Substitutions in a minibinder against a bacterial phosphatase domain

The target was a phosphotyrosine protein phosphatase I domain-containing protein from Bacilli.

Target sequence: MRHILFVCTGNTCRSPMAAAILKNKALEGIEVKSAGIFATNGSDASEHAKQVLENNQISCSHRSQPLTGAEVDWADLILTMTGSHKSVIQQHFPQAVEKVFTLKEFSGSGAFDLDVIDPFGGSMMEYEETFRELQQLIDKVIGKINE

Starting binder sequence: MSLLEELLELLLKYIEDGGNEEDFKKVEKVLYEVIKERVRESGVSPERITESLFRLLEEGVVFAAKKAVREGKPEKIEEKVEYVLDEFVEIVAQ

Co-folded model of the target and the binder:
């Protein structure tokens, strides 16, 4: 069983979409969670995030949670939305240094920026763009974890 | 007006104006002064605030302010921003 943790700031947009996309693949031996560095417990995913997932026939059952040492220890692989998220995790949870990467870095996407832009407060179109980016990146992650 | 009150007004203006760079630069300047003071008050050197940590703080306070506005409760902006500032101090203090 490999435990994969997606991390963003609020755990209402980027990381819930990423987690839902990977969960929807229903891969054997994979368990998925998400958390936010400044998240509180119990917030729903944003309405636009839920709508984008629904439009793509991906179910979303999400309640936000803060990133804690327990979730860090649970994870075998931590995938962050930005380089700043990665840096904070490395500094604050030194036990995670060997298992934390940005999503773009880990996927080997070839992108020159390391960040998935936060669509929060944006239009449905911005959320759809973010969803497509996450989908492509996660397809590459799946290829890497099967190696 | 306190630095915190100034920060909250600048955050609200930034969001209401659609997120332009000029407004954000004003947020950045005041945010840095606010967090530097908070970190000092906790007994930690502000030199521990790296560029990466500050970028995370920026994203966090913007998220908190947007959440308050989305909930139709801009008066809660202070409460939500305070949470981020407090958590950030804990991160810096480790």
């Amino acid at each position: 069983m490999r435990h994969i943790l997606f991390v963003c700031t609020g755990n209402t947009c980027r990381s819930p979409m990423a987690a839902a996309i990977l969960k929807n693949k229903a891969l054997e031996g994979i368990e998925v969670k998400s958390a936010g560095i400044f998240a509180t417990n119990g917030s729903d995913a944003s309405e636009h995030a839920k709508q984008v997932l629904e439009n793509n026939q991906i179910s979303c059952s999400h309640r936000s949670q803060p990133l804690t040492g327990a979730e860090v220890d649970w994870a075998d692989l931590i995938l962050t939305m930005t380089g700043s998220h990665k840096s904070v995790i490395q500094q604050h949870f030194p036990q995670a240094v060997e298992k934390v990467f940005t999503l773009k870095e880990f996927s080997g996407s070839g992108a020159f920026d390391l960040d998935v832009i936060d669509p929060f407060g944006g239009s449905m179109m911005e959320y759809e763009e973010t969803f497509r980016e996450l989908q492509q990146l996660i397809d590459k992650v799946i290829g890497k974890i099967n190696e | 007006m306190s630095l915190l009150e100034e920060l909250l007004e600048l955050l609200l203006k930034y969001i209401e104006d659609g997120g332009n760079e000029e407004d954000f630069k004003k947020v950045e300047k005041v945010l840095y002064e606010v967090i530097k003071e908070r970190v000092r008050e906790s007994g930690v050197s502000p030199e521990r605030i790296t560029e990466s940590l500050f970028r995370l703080l920026e994203e966090g306070v913007v998220f908190a302010a947007k959440k308050a506005v989305r909930e139709g409760k801009p008066e809660k902006i202070e409460e939500k921003v305070e949470y981020v500032l407090d958590e950030f101090v804990e991160i810096v203090a480790q």

All structures and binding effects were predicted from computer models of the interface, and none was measured.

The first candidate carried L53M/E90G. Binder L53 had rested against target V88, while E90 only grazed target H92. Predicted affinity rose, and this became the working design. M53 brushed V88 and Q91, and G90 remained marginal, so the contacts did not explain the gain.

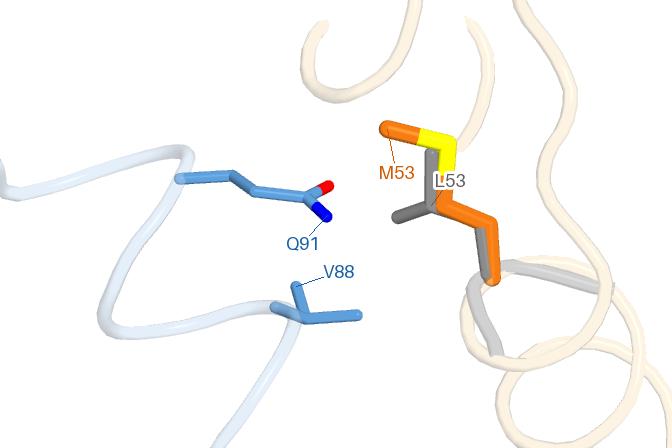
L53M near target V88 and Q91, with the old side chain gray, the new one orange and target residues blue. Here and below, any dashes link polar atoms that lie close in one sampled model; only those that persist from model to model count as bonds in the text.

In S52R/Y83T/Q94L, S52 had grazed target S84, S87 and V88, Y83 had hydrogen-bonded to the target's A39 backbone and leaned on T40, and Q94 had met target H92. The candidate was predicted to bind far more weakly. R52 bonded to target G83 and S84, and L94 retained H92, but T83 lost steady contact and binder F88 left target F38. Threonine was probably too short to replace tyrosine.

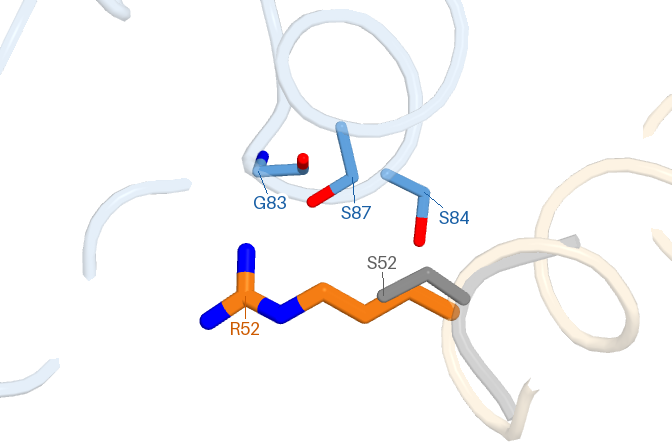
S52R beside target G83, S84 and S87.

L56N/E59D/F63R altered the binder's third helix. L56 had contacted target I37, F38 and V88, E59 had bonded to target T9 and formed a salt bridge with R14, and F63 had covered target G10 and F120. Predicted affinity fell sharply. No reliable binding mode emerged, plausibly because two hydrophobic anchors became polar while the acid was shortened.

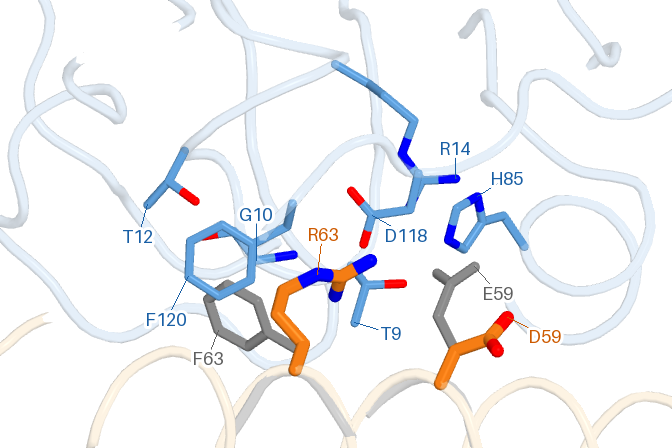
F63R and E59D, overlaid on the earlier pose, near target T9, R14 and F120.

F63Q/E87A replaced the same phenylalanine and a glutamate lying against target F38. It underperformed badly in silico. Q63 bonded to target D118 and still touched F120, and A87 kept F38, but the G10 contact disappeared, as did binder R70's contact with F120. A hydrogen bond apparently could not compensate for the lost packing.

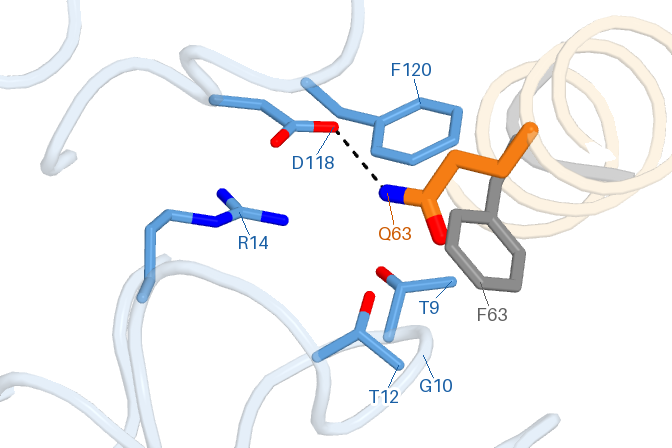
F63Q near target G10, D118 and F120.

F63W/Y83H exchanged the rings that had met target G10 and F120, and A39 and T40, respectively. Predicted affinity was essentially unchanged, and neither was kept. W63 preserved its partners and bonded to target T12, while H83 kept T40 and bonded to the F38 backbone instead. Binder I91 left F38. Both sites seemed to tolerate another aromatic residue.

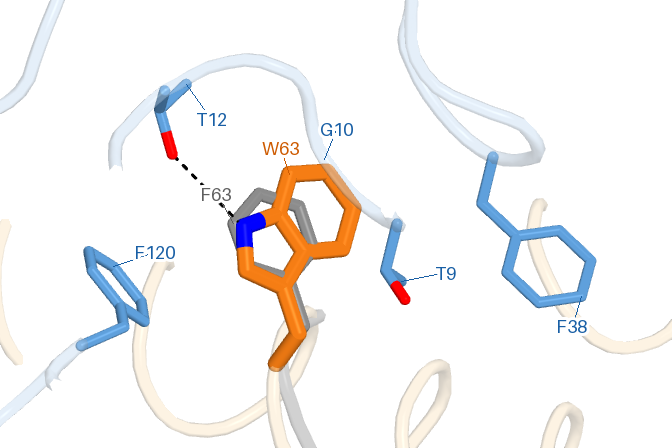
F63W beside target G10, T12 and F120.

Tryptophan recurred in T50D/F63W/E87V, alongside changes to T50, which had skimmed target Q91, and E87, which had lain on F38. This candidate was predicted to bind more tightly and became the working design. D50 hydrogen-bonded to Q91, W63 spanned target T9, G10, F38 and F120, and V87 took over the F38 contact, although binder I91 lost it. The new bond and a less polar neighbor for F38 may both have helped, since tryptophan had brought no gain with Y83H.

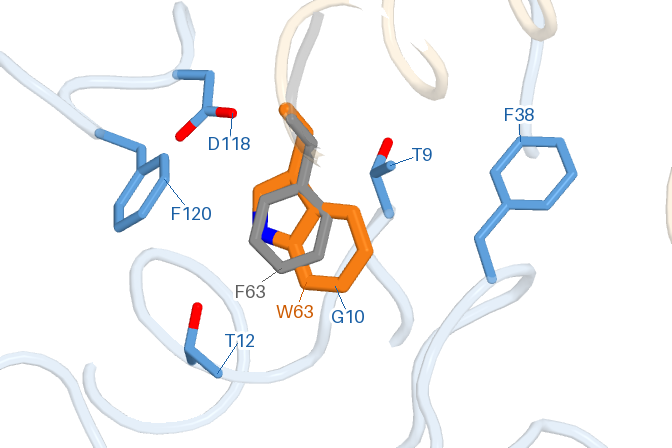
F63W among target T9, G10, F38 and F120.

W63L/K66R/Y83R removed that broad ring and two donors to the target backbone, K66 at F120 and Y83 at A39. Predicted affinity dropped steeply. L63 reached only T9 and F120, and the arginines stayed against F120 and T40 without those bonds. Binder E59 also lost a bond to target H85. Any of these losses could have contributed.

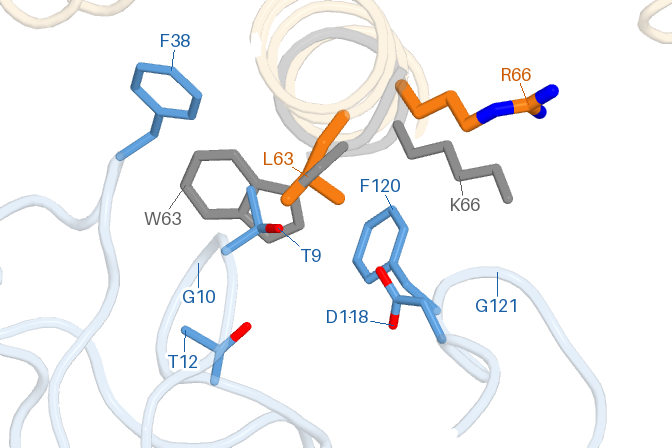
W63L and K66R near target T9, G10 and F120.

In E47S/K67R, E47 had lacked a stable partner, whereas K67 had bonded to target S43 and touched F120. The candidate performed comparably in silico and was set aside. S47 stayed out of contact, and R67 kept only F120, suggesting that the S43 bond mattered little.

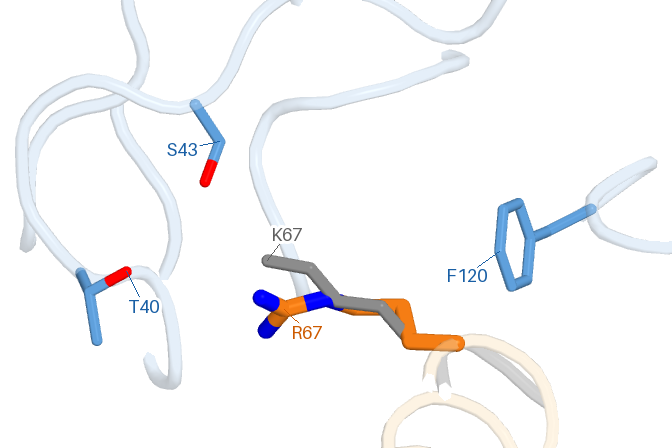
K67R near target T40, S43 and F120.

E21R/S52Q/R70V changed a residue outside the interface, a serine whose backbone bonded to target S84, and an arginine resting on target F120. It outperformed the working design in silico and replaced it. Q52 bonded to both the backbone and side chain of S84 and reached S87, V70 retained F120, and R21 made no lasting contact. Although E59's bond to H85 lapsed, glutamine's longer polar reach offered a plausible, unisolated explanation.

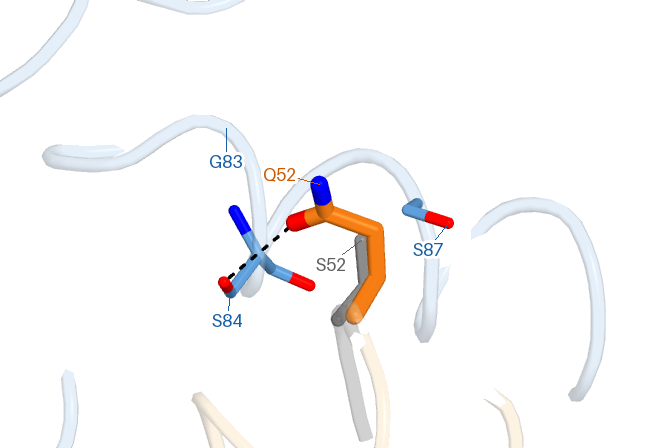
S52Q beside target G83, S84 and S87.

D50Q/Q52T revisited the residues bonded to target Q91 and S84. Predicted affinity fell. Q50 preserved the Q91 bond, but T52 touched only S87, pointing to the lost S84 bonds as the likelier cause, though removing the charge at 50 may also have mattered.

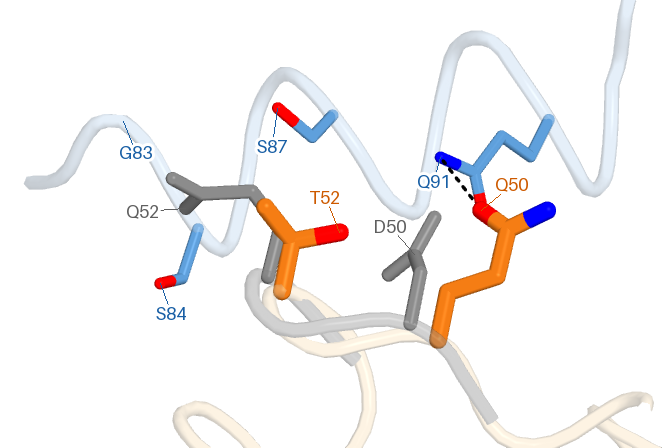
Q52T and D50Q near target S84, S87 and Q91.

E33R/K67R/Y83H combined a noncontacting position with the lysine on target F120 and the tyrosine at target A39 and T40. Predicted binding held level, and the working design stood. R33 found no partner, R67 kept F120, and H83 again bonded to the F38 backbone, apparently a fair exchange.

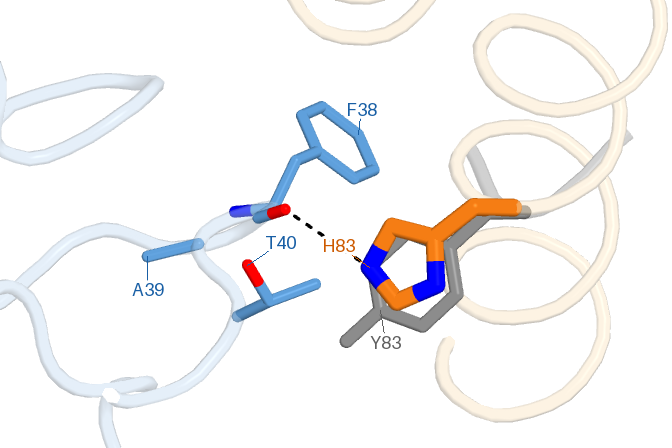
Y83H beside target F38, A39 and T40.

K66Q/K67L/Q94W replaced both lysines on target F120 and a terminal glutamine by then hydrogen-bonded to target H92. The candidate was predicted to bind more weakly. All three retained their neighbors, Q66 added target G121, and E59 regained H85. However, the bonds to F120 and H92 vanished and binder I91 left H92, suggesting that packing alone was insufficient here.

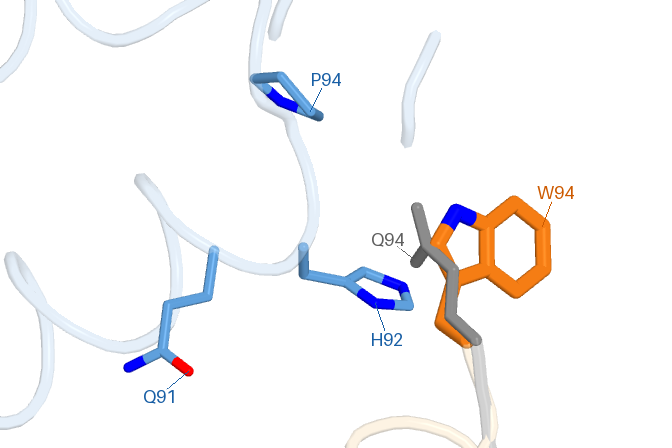
Q94W near target Q91, H92 and P94.

In E59R/G60D/V87L, E59 had engaged target T9 and R14, G60 had sat just within reach of T9 and F38, and V87 had contacted F38. Predicted affinity fell drastically. The complex could not be modelled with confidence. R59 would have faced the positive R14, and D60 may have crowded a site previously free of any side chain.

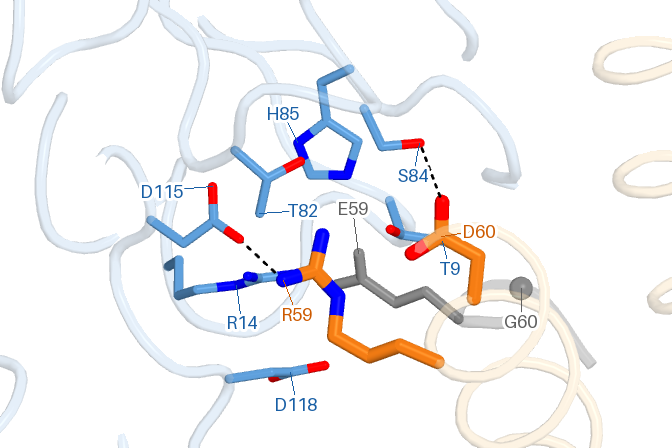
E59R and G60D near target T9, R14 and D118.

L12R/E33R altered binder helices 1 and 2 at positions without steady target contact. Predicted affinity scarcely moved, and the pair was dropped. Neither arginine engaged the target, consistent with that result, although W63 gained a bond to target T12.

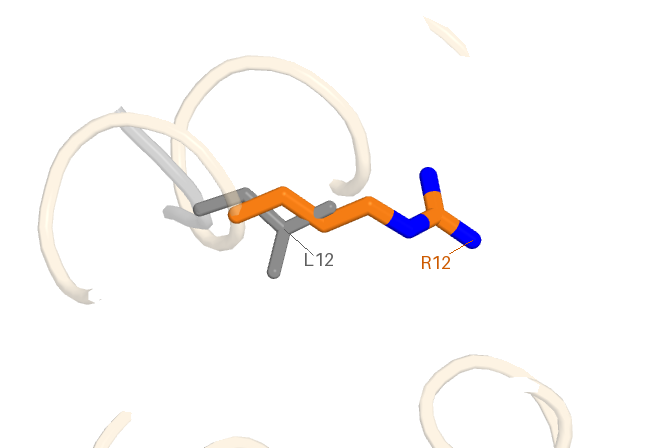
L12R, with no target residue near enough to show.

K67R/Y83H again replaced the residues at target F120 and at A39 and T40. It matched the working design in silico and was not adopted. R67 bonded to target S43 this time and H83 to the F38 backbone, reinforcing the impression that these conservative exchanges were neutral.

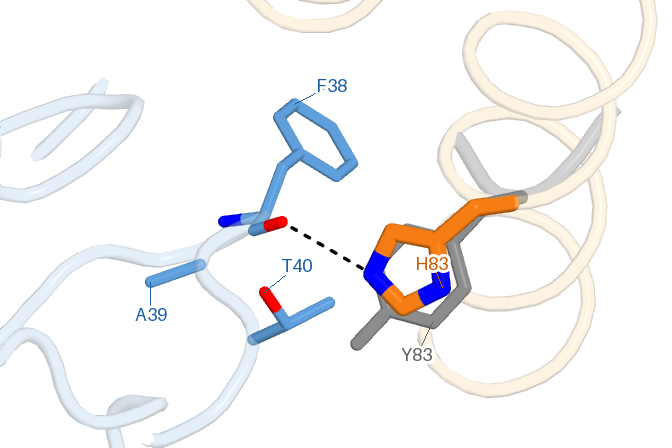
Y83H near target F38, A39 and T40.

L56Y/K66A changed the leucine against target I37, F38 and V88 and the lysine bonded to the F120 backbone. The candidate was predicted to bind much more weakly. Y56 extended to target S84 and H85, while D50 lost its Q91 bond and Q52 traded its S84 bonds for one to S87. The bulky ring may have displaced these neighbors, but A66 also forfeited its backbone bond.

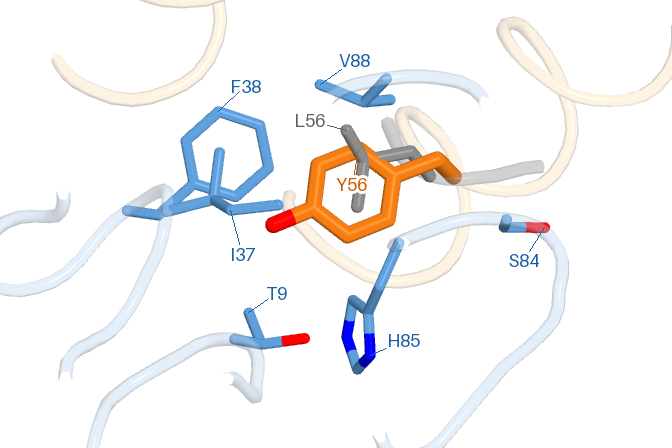
L56Y among target I37, F38, S84, H85 and V88.

In R55L/W63V/V84L, R55 had grazed target S84, W63 had spanned T9, G10, F38 and F120, and V84 had touched F38. It underperformed by a wide margin in silico. L55 lost contact, V63 kept only F120, and L84 spread onto target A39 and T40. The binder shifted, making new contacts through M53 and L56 but losing its bonds to Q91 and the S84 backbone. Shrinking position 63 while enlarging 84 may have unseated it.

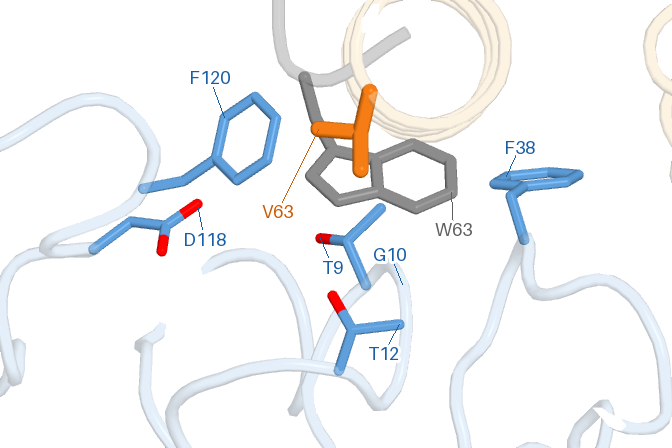
W63V near target T9, G10, F38 and F120.

The best design carried E21R/T50D/S52Q/L53M/F63W/R70V/E87V/E90G. It had a confidently modelled interface and was predicted to bind far more tightly than the starting binder.

Final binder sequence: MSLLEELLELLLKYIEDGGNREDFKKVEKVLYEVIKERVRESGVSPERIDEQMFRLLEEGVVWAAKKAVVEGKPEKIEEKVEYVLDVFVGIVAQ

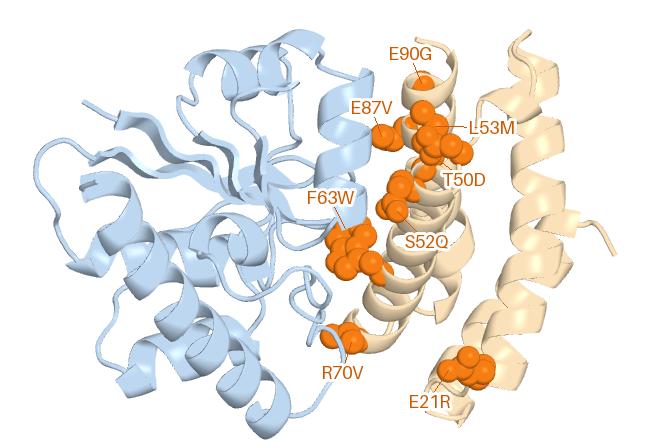
The final complex, with the target pale blue, the binder pale orange and side chains differing from the start as orange spheres.

Although substitutions were always tested in groups, the predictions favored hydrophobic cover for the target's two phenylalanines. Binder L56, V84, V87 and F88 surrounded F38, K66, K67 and V70 lined F120, and a large aromatic residue at 63 bridged the two. Around this core, they favored glutamate at 59 facing target R14, lysine at 66 for the F120 backbone, and tyrosine or histidine at 83 for the backbone near A39. At the rim, they favored aspartate at 50, glutamine at 52 and glutamine at 94, bonding to target Q91, S84 and H92, respectively. The combinations they disfavored included small or polar residues at 63, asparagine or tyrosine at 56, a shortened or reversed charge at 59, and replacements that surrendered hydrogen bonds to the target backbone.